Biochemist: The binder covers a patch of loops, with adjoining helix and strand, on NrdI from the SPbeta prophage of Bacillus subtilis.

The target sequence is: MTYESKTGNVKRFVKALQQEFDVEAIEITDDTIINQEFIHITYTIGFGEVPERTLSFINKNKNKIRGVAVSGNKVWGDNYGLAGDKLSAKFHTPLLLKFELSGTKQDLQKIIQEVQLIDKHNTKLDQAQ

The starting 63-residue minibinder is: MKAKNLDDLIDQILRKYGIPDTPKARRLLRILNAGFRKKYGKDASLDPDLFIRYIRTQDLNLQ

Predicted starting complex, target first:
Amino acid sequence: MTYESKTGNVKRFVKALQQEFDVEAIEITDDTIINQEFIHITYTIGFGEVPERTLSFINKNKNKIRGVAVSGNKVWGDNYGLAGDKLSAKFHTPLLLKFELSGTKQDLQKIIQEVQLIDKHNTKLDQAQ
Amino acid sequence: MKAKNLDDLIDQILRKYGIPDTPKARRLLRILNAGFRKKYGKDASLDPDLFIRYIRTQDLNLQ
């Protein structure tokens, strides 16, 4: 999986996930390229906007993305997690989860299930070739 | 956008972006004004357009 974090909420979610599940997590940079199917976890800027680095990264790797998750805050009403909806629509990839701030145990369990489904798909594709 | 004071600016932002008018939303906007004042040396009510551009660069997952 890949992620971008600004104020630590997404990073804390990812660290909590890695304590529960054996998964490689990459905090993206401007130069990050990924060679396998992945999910991306991001925060929201402004009133539902996609962080620029996340948008650039997914655009460069769009043939391998299999889902997005987004951190937000319900205080903003209908703007909550709109970055996830925008990414899902733009890249035709599932919005797997909207979570508040650093997320809950149930949020972690949801992401683990989605990663496991992606891993099973990758194994089937390798075997079919 | 023009505002008479910070409260007027907050009222306009809540309406423009469809944000529920709650004490928590208003408190978070005041926290954003504090950051704006620190960065630009002026109250958000004196330059609402710049404040909105500032907000668009911020992670709004505040507590």

How do they meet?

Structural biologist: The binder's three helices gather around target F47 and W76, and its C-terminal tail runs past target T7, G72 and L101. Every structure and binding effect here comes from computation rather than experiment.

Biochemist: The binder's tail residue L60 lies against target G46, F47 and W76. What does L60A do?

Structural biologist: It outperforms the start in silico and becomes the working design. Alanine keeps the backbone hydrogen bond to target W76 and adds one to T44. Branched leucine may fit awkwardly here.

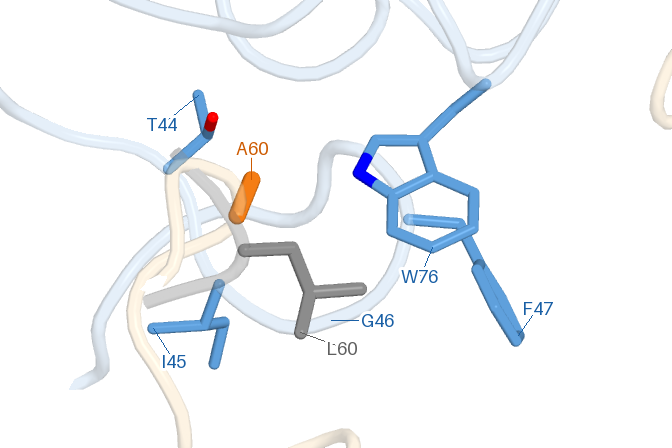
L60A beside target T44, F47 and W76, with the old side chain gray, the new orange and target residues blue. Dashes in these pictures mark polar contacts in a single prediction; a bond that most other predictions lack is treated as absent in the text.

Biochemist: In the first two helices, I13 touches target F47 and L29 touches target W76. What about I13M with L29I?

Structural biologist: This variant is expected to be a weaker binder and is dropped. M13 still meets target F47, but I29 loses W76, a plausible cause that the pair cannot isolate.

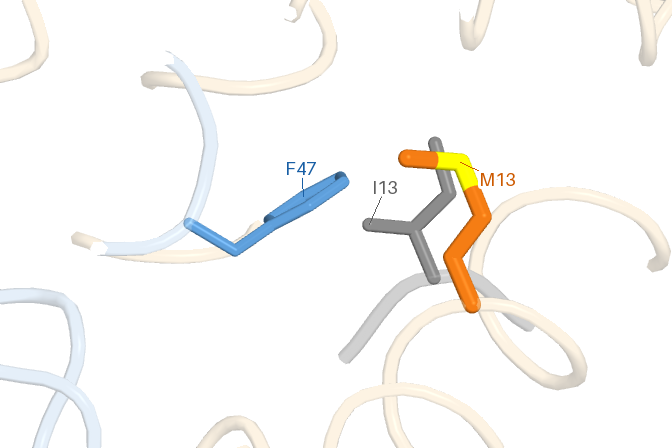
I13M beside target F47.

Biochemist: And Y54W with A60M? Y54, in the third helix, has no stable target contact, while A60 sits against target T44.

Structural biologist: The pair outperforms the working design in silico, and both are kept. M60 retains the backbone bonds and reaches target G46, F47 and W76, while W54 makes no lasting contact. Flexible methionine may fit better than leucine, though either mutation could contribute.

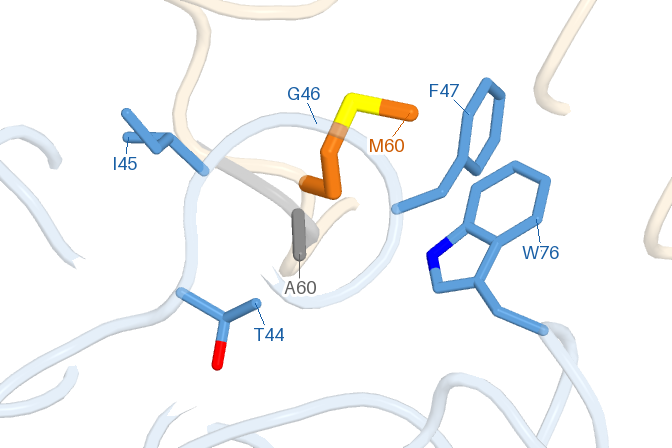
A60M among target T44, G46, F47 and W76.

Biochemist: L28, in the second helix, leans on target V75 and W76. How does L28A fare?

Structural biologist: It is expected to be a far stronger binder and is carried forward. Alanine still touches both, binder L32 now reaches target W76, and binder M60 meets target I45. The smaller side chain probably lets the helix settle closer.

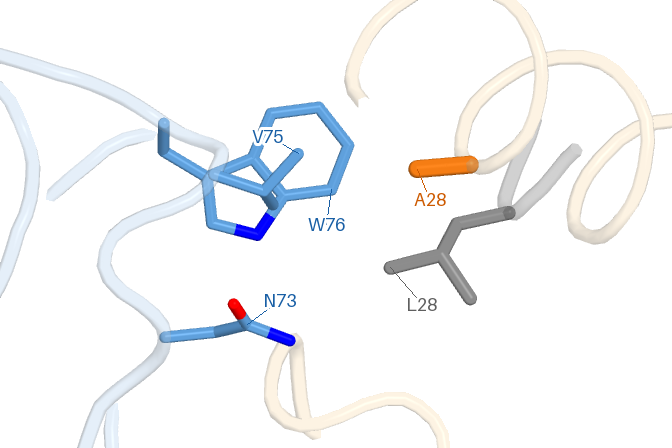
L28A near target N73, V75 and W76.

Biochemist: Terminal Q63 touches target L101, and its backbone bonds to target N9. What happens with Q63P?

Structural biologist: It underperforms in silico, so glutamine stays. Proline holds no steady contact, perhaps because it restricts the backbone and lacks an amide hydrogen.

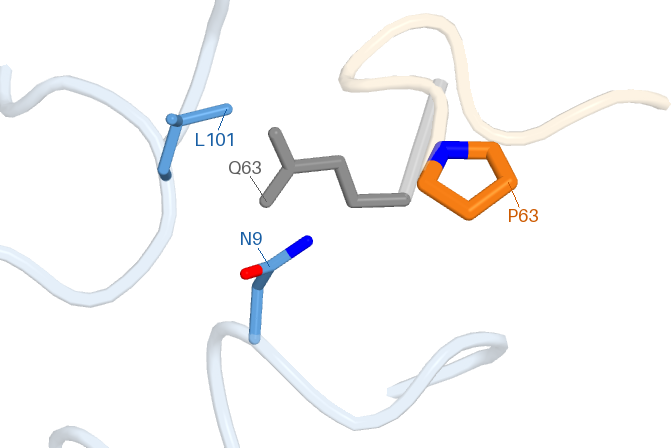
Q63P near target N9 and L101.

Biochemist: Take L29F with M60N. Both original residues touch target W76, and M60 also meets target I45, G46 and F47.

Structural biologist: That variant underperforms by a wide margin in silico. F29 reaches target F47 and N60 bonds to target G46, but binder A28 and L32 lose W76, and binder I55 loses its G46 bond. Added bulk or misplaced polarity could be responsible.

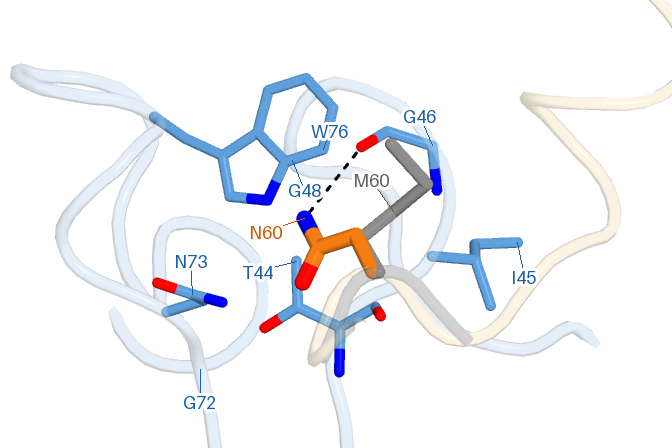
M60N among target T44, I45, G46 and W76.

Biochemist: What if Q63, still against target N9 and L101, is mutated to histidine?

Structural biologist: Q63H comes out about level in silico and is not adopted. Histidine preserves both contacts and adds a backbone bond to target T7, suggesting that the backbone matters more than the side chain.

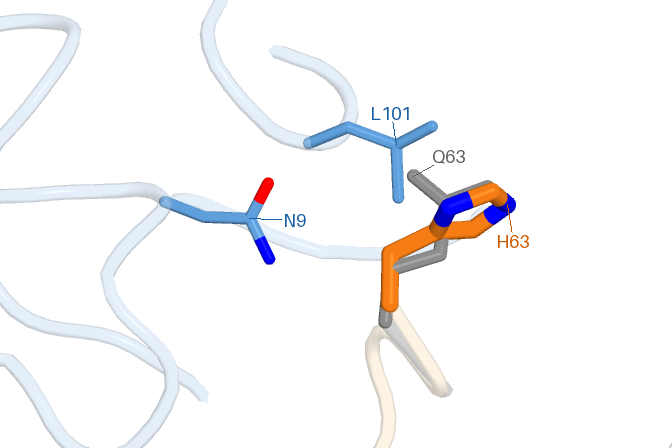
Q63H near target N9 and L101.

Biochemist: I13 and Y17 in the first helix both touch target F47, and Y17's backbone bonds to target N79. What about I13W with Y17F?

Structural biologist: A much weaker binder is expected, so neither stays. Those contacts survive, but binder I55 no longer rests against target G46, and Q63 loses its bond to target N9. Bulky tryptophan might displace the binder, though the missing hydroxyl could also matter.

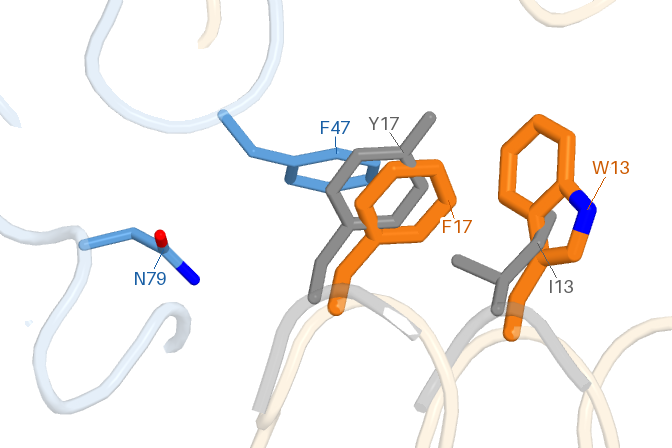
Y17F and I13W beside target F47 and N79.

Biochemist: Loop residue I19 contacts target F47 and W76, while K24 in the second helix grazes target V75. How does I19V with K24E compare?

Structural biologist: It slightly outperforms the working design in silico and replaces it. Both positions keep their contacts, and binder M60 loses target F47. The contacts do not explain the gain.

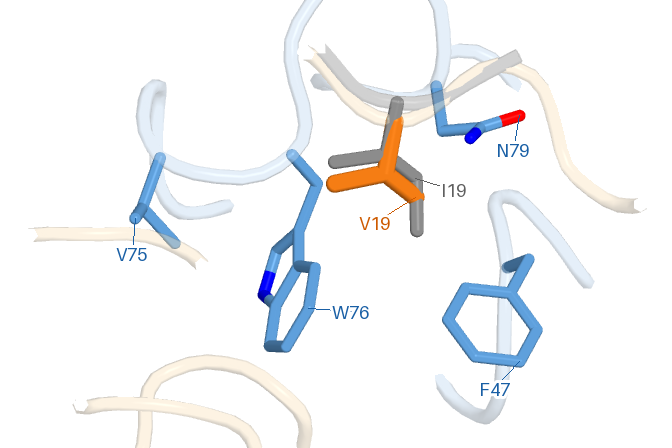
I19V among target F47, V75, W76 and N79.

Biochemist: Q63 now bonds through its backbone to target T7 and N9. What does Q63P do in this setting?

Structural biologist: It is again expected to bind more weakly and is discarded. The terminal contacts vanish, consistent with proline constraining the backbone, and binder A28 loses target V75.

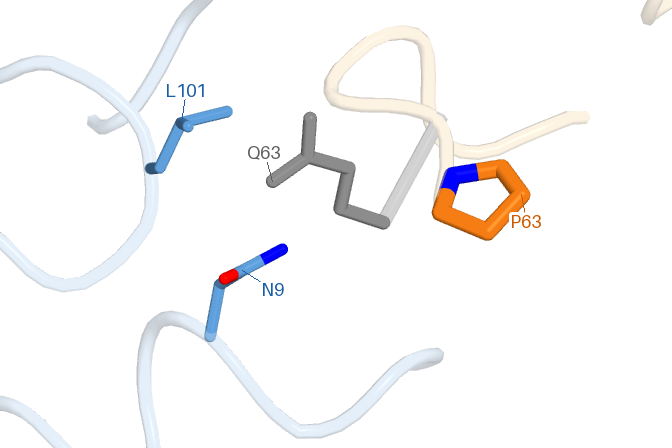
Q63P beside target N9 and L101.

Biochemist: I55, in the third helix, lies against target G46 and F47, with a backbone bond to G46. And I55M?

Structural biologist: It underperforms heavily in silico. Methionine keeps target F47 but loses G46, which bonds to binder R56 and Q58 instead, and binder I13 loses F47. Isoleucine's shape seems to hold this helix in register.

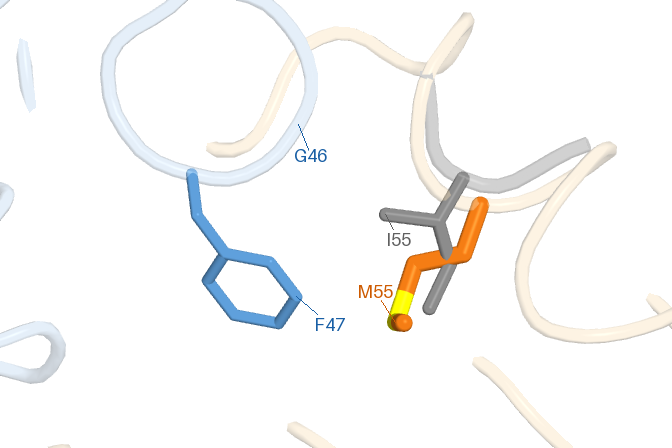
I55M beside target G46 and F47.

Biochemist: What about I13F with P20N? I13 meets target F47, and loop residue P20 rests on target G77.

Structural biologist: This variant is expected to be a far weaker binder and is set aside. No reliable bound arrangement emerges, so contacts cannot tell us why.

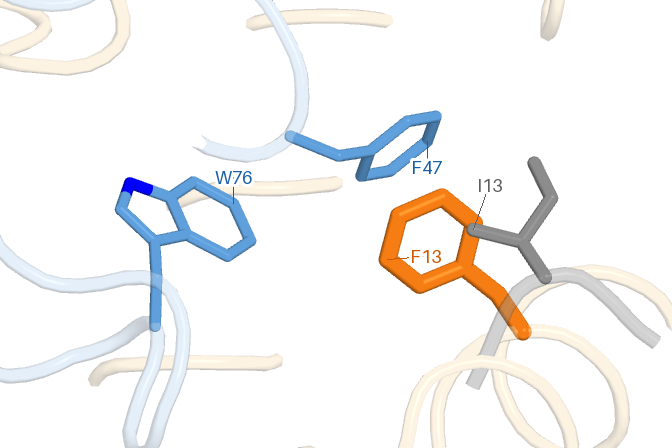
I13F near target F47 and W76.

Biochemist: M60 touches target I45, G46 and W76, and Q63 bonds to target T7 and N9. Suppose we combine M60Q and Q63H?

Structural biologist: Together they underperform in silico. Q60 bonds to the target backbone at G46, N73, N79 and G81, yet binder A28 loses target V75 and W76, and binder I55 loses its G46 bond. Since Q63H was neutral earlier, I suspect glutamine, whose bonds may not repay the cost of burying an amide.

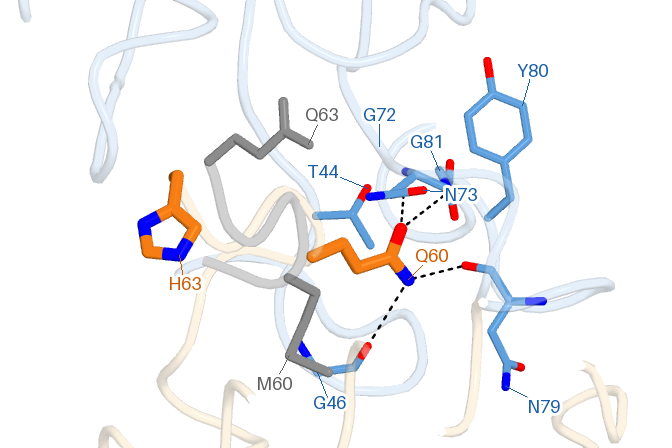
M60Q and Q63H with target T44, G46, N73, N79 and G81.

Biochemist: Y17 still contacts target F47 and N79. What comes of Y17W?

Structural biologist: Predicted binding is essentially unchanged, and tyrosine stays. Tryptophan makes the same contacts, so this position appears to tolerate another large aromatic ring.

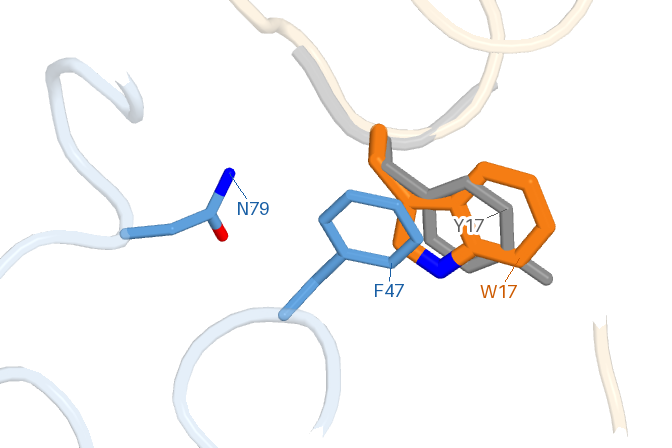
Y17W beside target F47 and N79.

Biochemist: Tail residue N61 hydrogen-bonds to target S71, G72 and N73 and touches L101. How about N61L?

Structural biologist: It probably underperforms in silico, though that is uncertain, and it is not kept. Leucine adds contact with target N9 and Y43 and retains the backbone bond to N73, but that may not offset losing asparagine's side-chain bonds.

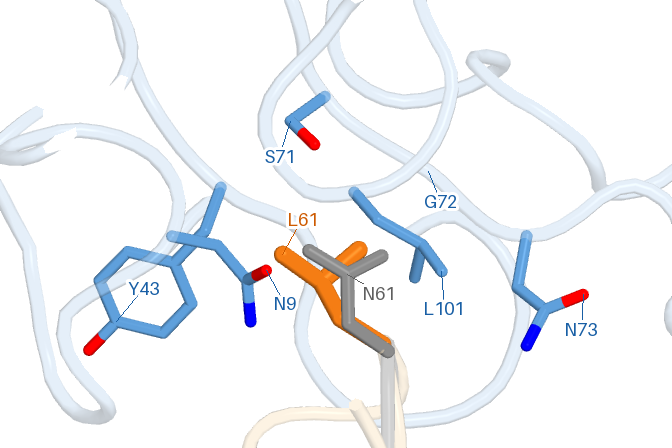
N61L among target N9, Y43, S71, G72, N73 and L101.

Biochemist: And A28L with M60P? A28 meets target V75 and W76, and M60's backbone bonds to target T44 and W76.

Structural biologist: The expectation is a much weaker binder, with no trustworthy model of the complex. Restoring leucine reverses a favorable mutation, and proline cannot donate a backbone hydrogen bond, so both may contribute.

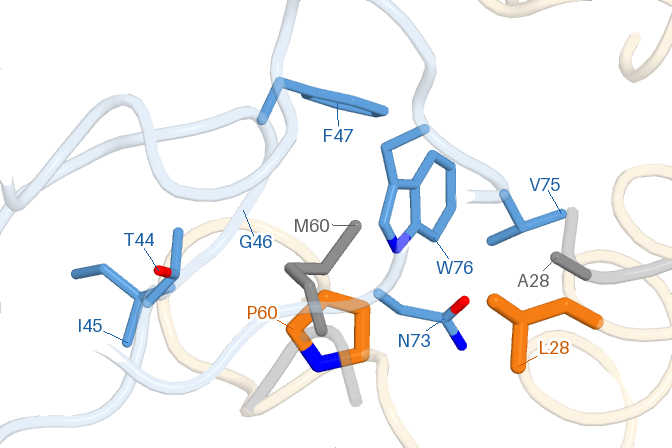
M60P and A28L with target T44, G46, V75 and W76.

Biochemist: Which design comes out best overall?

Structural biologist: The working design carrying I19V, K24E, L28A, Y54W and L60M. It far outperforms the start in silico, with a confidently predicted interface.

Its sequence is: MKAKNLDDLIDQILRKYGVPDTPEARRALRILNAGFRKKYGKDASLDPDLFIRWIRTQDMNLQ

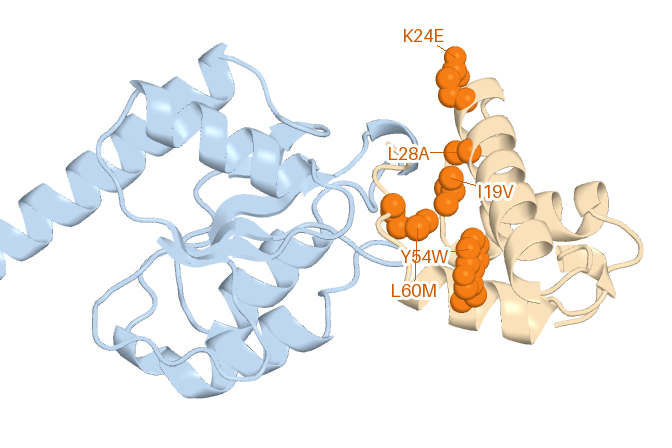
The final complex, with the target pale blue, the binder pale orange and side chains that differ from the start as orange spheres.

Biochemist: So what does this target want from a binder?

Structural biologist: The predictions favor a close hydrophobic fit around target F47 and W76. On the binder, that means isoleucine at 13 and 55, an aromatic ring at 17, valine or isoleucine at 19, and leucines at 29 and 32. Small alanine at 28 gives the clearest single gain.

In the tail, they favor methionine at 60, with alanine also acceptable and the backbone bonded to target T44 and W76. Asparagine is probably preferred at 61, and 63 should leave its backbone free to reach target N9.

They disfavor leucine at 28, methionine at 55 and proline at 63. Large aromatics at 13 and amides or proline at 60 also look best avoided, although that evidence comes only from paired mutations.